Interviewer: The target is a DNA polymerase beta domain-containing protein from Bryobacterales, possibly a single domain of it: MTLASGIEVSLESLAAICSRYRIRELAVFGSAARGDMRPGSDVDILVEFEPGTHPGLGFFRLEEELSELFGRRVDLGRKSLLKPLVRPSVLRDAVVLYAA

The starting antibody Fv, numbered sequentially along its heavy (H:) and light (L:) chains, is: VH: EVQLQESGPSLVKPSQTLSLTCSVTGDLVSDHKWSWIRKFPGNKLEYMGYINSLLQEVYHPSLKSRISITRDTSKNQHYLQLSSVTTEDTATYYCANGNMEYWGEGTLVTVSA VL: DIVLTQSPATLSVTPGDSVSLSCRASQSIDTDLHWYQQKSHESPRLLIKYASKLLSGIPSRFSGSGSGTDFTLSINSVETEDFGMYFCQQVLTFAPTFGGGTKLEIK

Here is the predicted structure of the unmutated complex.
């Protein structure tokens, strides 16, 4: 799949990562989703984990694996921690790439 | 070239709030995750926490009740606040990017009566 | 917290020697370990990610190995610029934790 930014992502590889980390939903948002990404900007990714998952375990490794998959540094955020003030703009831009 | 520079007071009294600024040049503070790390006397390093591009803050459990990391995109800066300091908070404080590839020069903060 | 124990605390060598610095974790961290160098009056510099991945711009005389609980940073033919402190860091769990450091000094 090719994002609006031109970044190509293997959905099969993404699904494998998401399954291994027990991710229920993964979305790209921000400039990478809109297609106005600056050179050197991080890819903003939002995840929701399955209930009962320990989100502090392997979080840095997950971010690294996603960075390798996207070919660019990933800034990984959690949907459950979205603050009310930023929630509408984040979700407006979001492109869901994986849902369990 | 990305450069990070810590600034703030070098001396803070016990029970006060330590406030530090990290000024970022060569990149936008809005584009990245930012971390704070401190180094105690005796070369013990401690990861304090981060703020990400979604303004989500994740802190070391021992600091959670006293720490705040924030940013100001208009000034291209991010900040550390640590409340209710004691002499055990005496350390060199570093800001860094999220994966700690780039570090500031560090600033020594002494907590003393 | 996952505790990292570095040994030796100090390693005295002559330039040209090859050395190994040890980092031991209190529990398995797979390969989720980073290595940093900190020279006197400088900030830490990331050398190696995930046990063995050398960062761009780091001299090839540096290498890392290990998994589970036992990790090694190797410097093949130490140069005068290599003297300083070396720290390991686990990144399996939040909060990441650092080892106590090894001081590499000139004999």

Designer: The structures and outcomes we discuss are all computed by a structural model, and none has been confirmed by measurement.

Interviewer: The first candidate combines L:K49Y and L:Y50H. How does it fare?

Designer: It ranks far worse. In the parent sequence, framework residue L:K49 forms a salt bridge with E64 on a target helix. Beside it in CDR-L2, L:Y50 rests against target R61 and E64 and hydrogen bonds to the F60 backbone. The model cannot place the mutant reliably, so its contacts are unknown. Losing a positive charge and shrinking the neighboring ring could both matter.

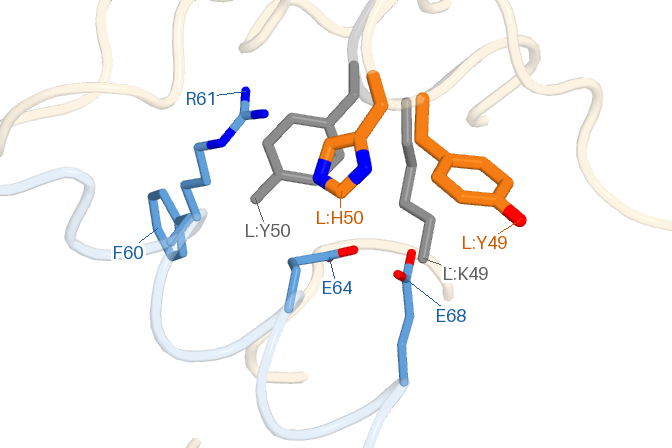
L:K49Y and L:Y50H near target F60, R61, E64 and E68, with old side chains in gray, new ones in orange and target residues in blue. Each close-up shows one of several predicted models, with close polar atoms joined by dashes; only those that persist from model to model count as bonds in the text.

Interviewer: What about L:D32T, in CDR-L1?

Designer: Predicted affinity falls sharply. The aspartate forms a salt bridge with target R61, and threonine still touches that arginine but cannot balance its charge. The hydrogen bond from L:T31 to R61 also disappears, as does the contact between L:L92 and target L57. I infer that the charge pair helps hold this region in place.

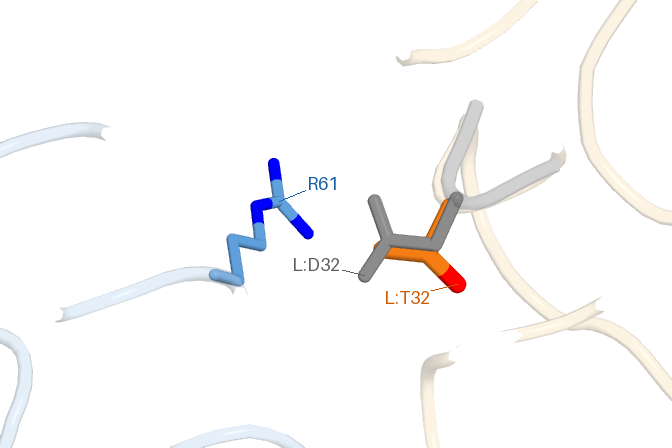
L:D32T beside target R61.

Interviewer: Next come H:N99D and L:Y50R together.

Designer: That is expected to be a much weaker binder. In CDR-H3, the new aspartate turns a glancing contact with target R73 into a salt bridge, and L:R50 forms another with target E68. But the arginine gives up the tyrosine's packing and its bond to the F60 backbone, and it brings positive charge close to target R61. Repulsion may outweigh the gains, though the two mutations cannot be judged separately.

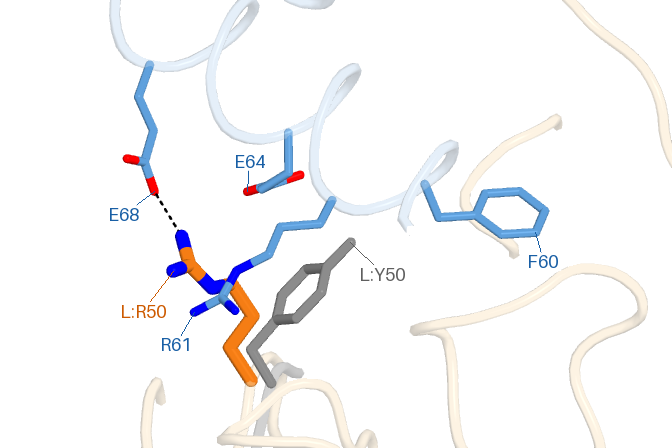
L:Y50R among target F60, R61, E64 and E68.

Interviewer: And H:L28Q with L:K49Q?

Designer: This pair also ranks well below the parent sequence. H:L28, in CDR-H1, lies against R38 in a target loop, which glutamine only grazes. L:Q49 loses the salt bridge to target E64 and finds no lasting partner. L:K53 now pairs with E64, but that is apparently too little to make up for the changes.

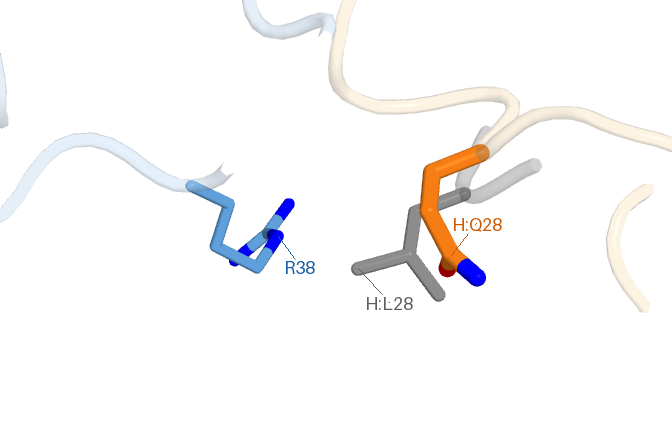
H:L28Q beside target R38.

Interviewer: What happens with H:E57D and L:D32G?

Designer: Predicted affinity drops steeply. The shorter acid at H:57, in CDR-H2, keeps its salt bridge with target K83, whereas glycine at L:32 has no side chain to offer target R61. Given the threonine result, I suspect the glycine, although it is not isolated here.

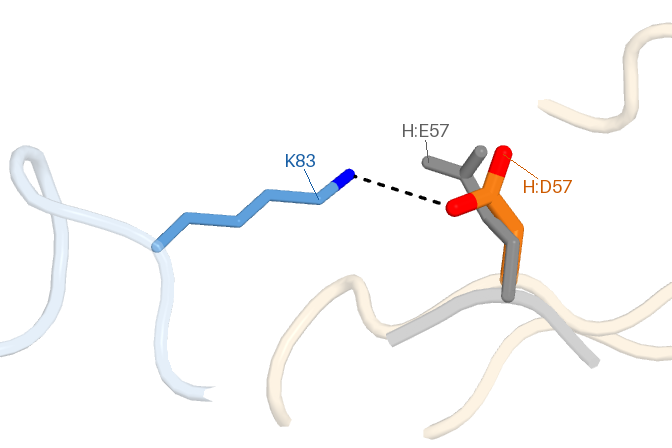
H:E57D beside target K83.

Interviewer: How about H:L54E plus L:Y50Q?

Designer: The candidate ranks far worse, and the model finds no trustworthy arrangement for the complex. H:L54, in CDR-H2, normally sits against the hydrophobic target residues F29, L82 and V90. Glutamate would be a poor match for them, especially with the acidic D44 and D75 nearby. Glutamine at L:50 also removes the ring that lies along the target helix. Either could be responsible.

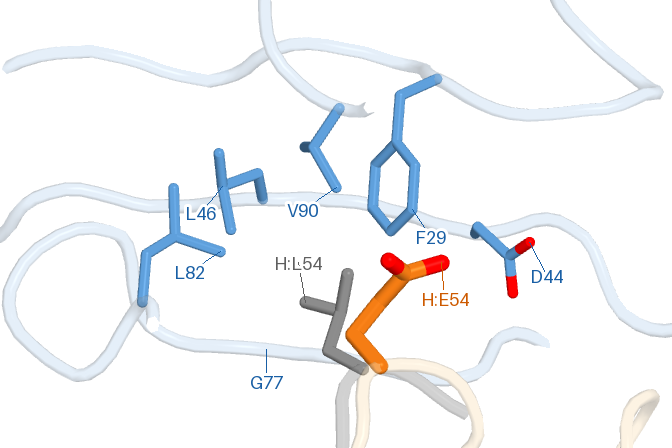
H:L54E, laid onto the parent's pose, with target F29, D44, L46, G77, L82 and V90.

Interviewer: The next candidate has H:L55Y and L:F94E.

Designer: Predicted affinity rises, and this becomes the parent sequence. In CDR-L3, L:F94 touches target F60 and makes a backbone hydrogen bond with G56. Glutamate gives up that bond but lies against both F59 and F60 and forms a salt bridge with target R78. That seems a good use of a side chain with a nonpolar stem and a charged tip.

H:Y55 keeps the backbone hydrogen bond that leucine makes to target K83. Elsewhere, H:Y50 meets target F60 as L:V91 draws away from it, and H:D31 and L:Y50 gain hydrogen bonds to the backbone of target D42 and R61, respectively. The new salt bridge is a plausible explanation, but the gain belongs to the pair of mutations.

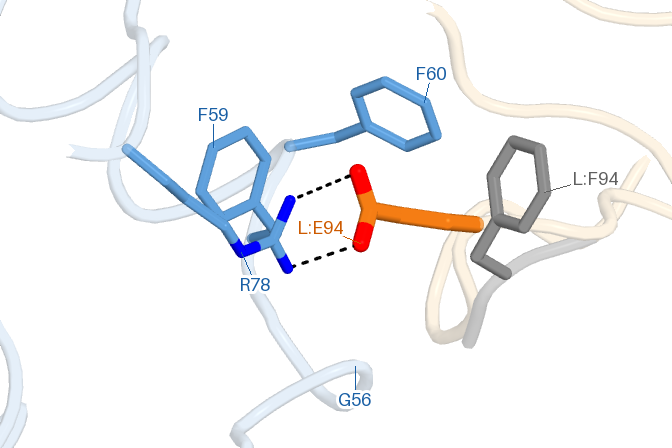
L:F94E with target G56, F59, F60 and R78.

Interviewer: On that new parent, what does L:D32L do?

Designer: It is expected to bind much more weakly. Leucine leans against target R61 without the salt bridge, while H:L54 loses touch with target L82 and L:E94 with target F60. As with threonine, contact alone appears to be no substitute for the negative charge.

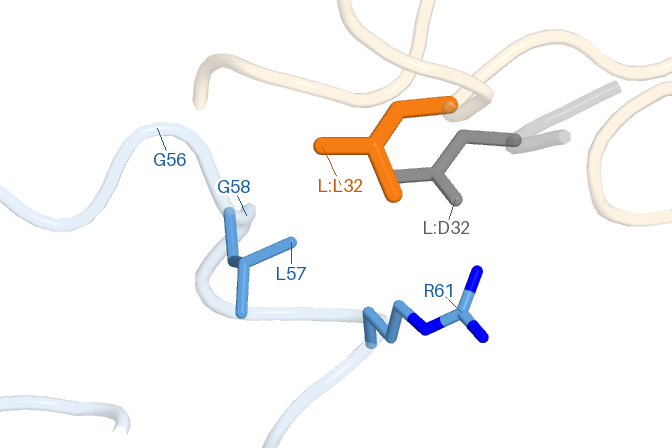
L:D32L with target G56, L57, G58 and R61.

Interviewer: And L:D32W together with L:E94M?

Designer: The ranking is far worse. Tryptophan covers target G58 and R61, but it is neutral. Methionine touches target G56 in place of F59 and F60 and cannot form the salt bridge with R78. Both target arginines thus lose an acidic partner, which probably costs more than the added bulk returns.

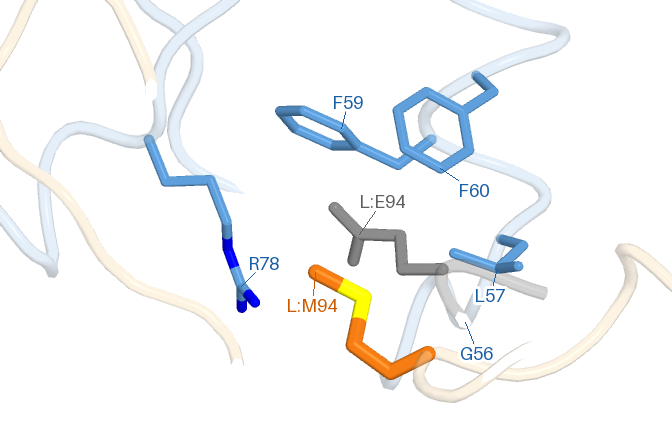
L:E94M with target G56, L57, F59, F60 and R78.

Interviewer: What about H:E57T with L:V91P?

Designer: There is a large fall in predicted affinity. Threonine loses the salt bridge to target K83. In CDR-L3, valine only brushes target F60, and proline has similarly faint contact with F60 and E64. Meanwhile, L:T31 loses its hydrogen bond to target R61, and L:Y50 loses its bonds to the helix backbone. Proline may disturb the light chain's fit, but I cannot separate that from the lost charge pair.

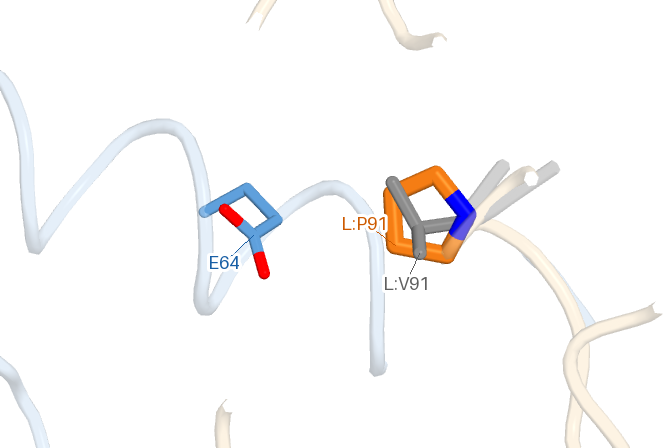
L:V91P near target E64, with the old binder laid onto the new pose.

Interviewer: How does H:L54F do alone?

Designer: It ranks better and is carried forward as the parent sequence. Phenylalanine keeps the contact with target F29, leaves L82 and V90, and settles against D44, L46, D75 and G77 on the target's strands. Its neighbors also make new contacts, H:N52 with D75 and H:Q56 with G77, although H:D31 loses its backbone bond to D42. The broad, flat ring probably covers this surface more fully than leucine can, and here the gain traces to a single mutation.

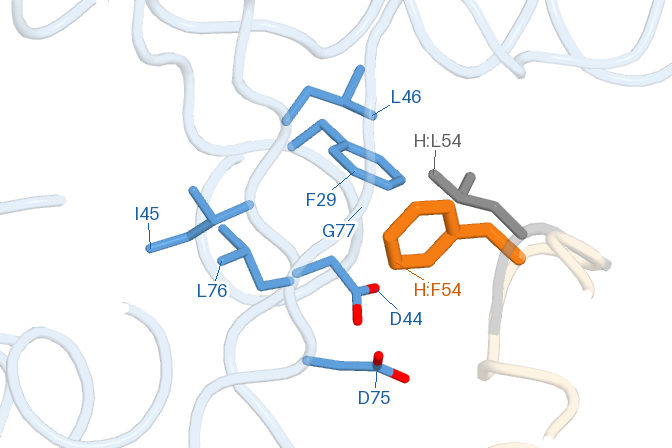
H:L54F with target F29, D44, I45, L46, D75, L76 and G77.

Interviewer: What does H:L28T change?

Designer: Predicted affinity stays about level, so the parent keeps its leucine. Threonine only skims target R38, where leucine lies against it, and H:Y55 picks up a contact with target K83. Close packing at H:28 seems dispensable. That hints that L:K49Q was the costlier half of the earlier glutamine pair, though the substitution and the parent differ.

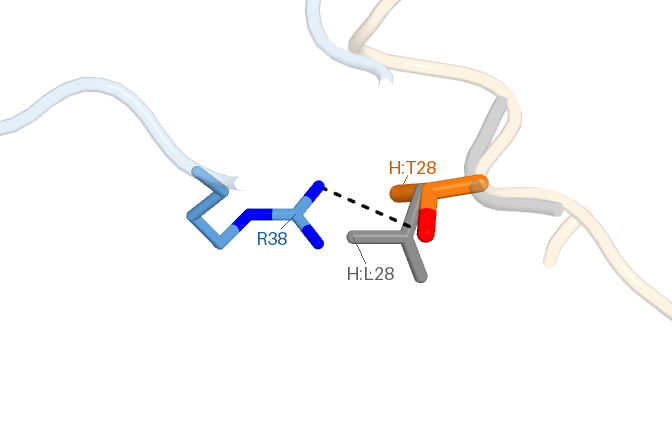
H:L28T beside target R38.

Interviewer: And L:K53Y, in CDR-L2?

Designer: It ranks about the same and is not adopted. The lysine's salt bridge with target E68 disappears, and tyrosine makes no consistent contact in its place. That charge pair apparently contributes little, perhaps because salt bridges exposed to water often bring little net gain.

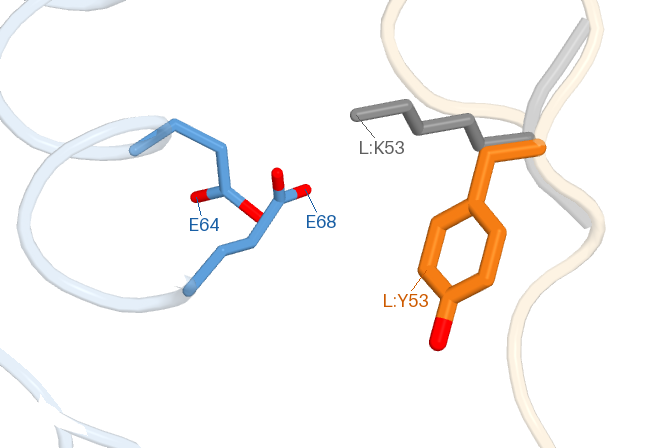
L:K53Y near target E64 and E68.

Interviewer: What happens with L:V91W?

Designer: This one is expected to be a weaker binder. Tryptophan makes firm contact with target F60, which valine hardly reaches. However, L:P96 loses its own contact with F60, and L:E94 loses F59. The large ring seems to crowd out its CDR-L3 neighbors.

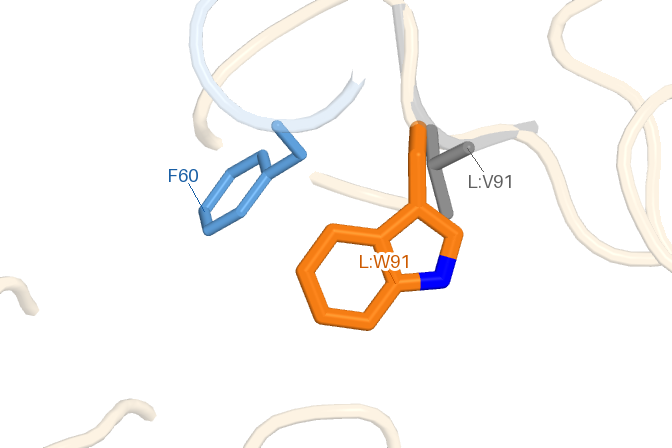
L:V91W beside target F60.

Interviewer: What about H:Q56N, in CDR-H2?

Designer: Predicted affinity is essentially unchanged, and the parent sequence stands. The shorter amide still touches target G77 and L81 and hydrogen bonds to the R78 backbone, though it no longer lies against R78. Nearby, H:N52 gains a hydrogen bond to target D75, and H:Y55 trades its backbone bond to K83 for packing with K83 and V86. Either amide appears to serve.

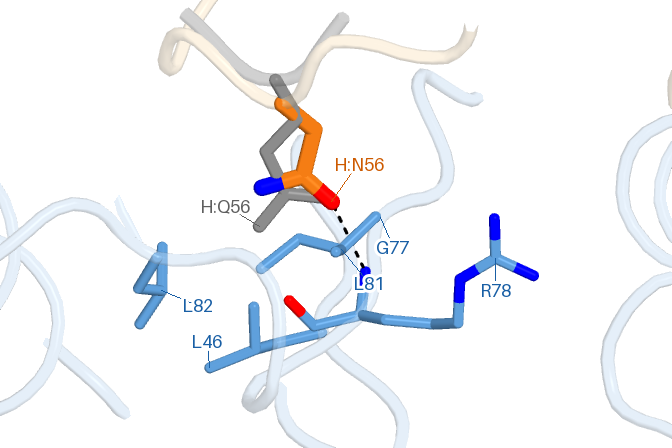
H:Q56N with target L46, G77, R78, L81 and L82.

Interviewer: Which design comes out best overall?

Designer: The one carrying H:L54F, H:L55Y and L:F94E. It ranks far better than the start, and the model is confident in its interface. Its sequence is: VH: EVQLQESGPSLVKPSQTLSLTCSVTGDLVSDHKWSWIRKFPGNKLEYMGYINSFYQEVYHPSLKSRISITRDTSKNQHYLQLSSVTTEDTATYYCANGNMEYWGEGTLVTVSA VL: DIVLTQSPATLSVTPGDSVSLSCRASQSIDTDLHWYQQKSHESPRLLIKYASKLLSGIPSRFSGSGSGTDFTLSINSVETEDFGMYFCQQVLTEAPTFGGGTKLEIK

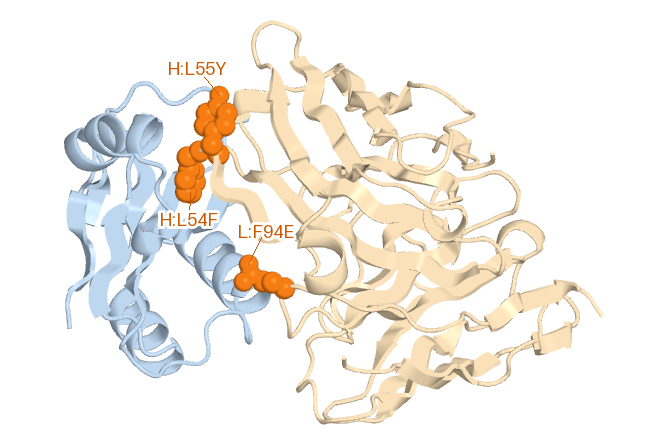
The whole final complex, with the target in pale blue, the binder in pale orange and the side chains that differ from the start as orange spheres.

Interviewer: So what does this target want from a binder?

Designer: The predictions favor a light chain that meets the target's helix with matching charges and a heavy chain that covers its strands. The clearest preferences are aspartate at L:32, facing target R61, and phenylalanine at H:54, over F29, L46 and G77.

With less certainty, because the evidence comes from paired mutations, they favor glutamate at L:94 for target R78, together with tyrosine at H:55. The same caution applies to keeping lysine at L:49 for E64, tyrosine at L:50 along the helix and an acid at H:57 for K83. The final model also retains H:S53 bonding to target D44 and D75, H:K33 pairing with E63 and H:D31 pairing with R38, though no candidate varies these. H:28, L:53 and H:56 each tolerate a substitution without gaining from it.

The predictions argue against a neutral residue at L:32 and a bulky one at L:91, and more tentatively against proline at L:91, positive charge at L:50 and an acid at H:54. They favor added bulk where it has a surface to cover, as on the target's strands, but not where it displaces existing contacts, as around F60.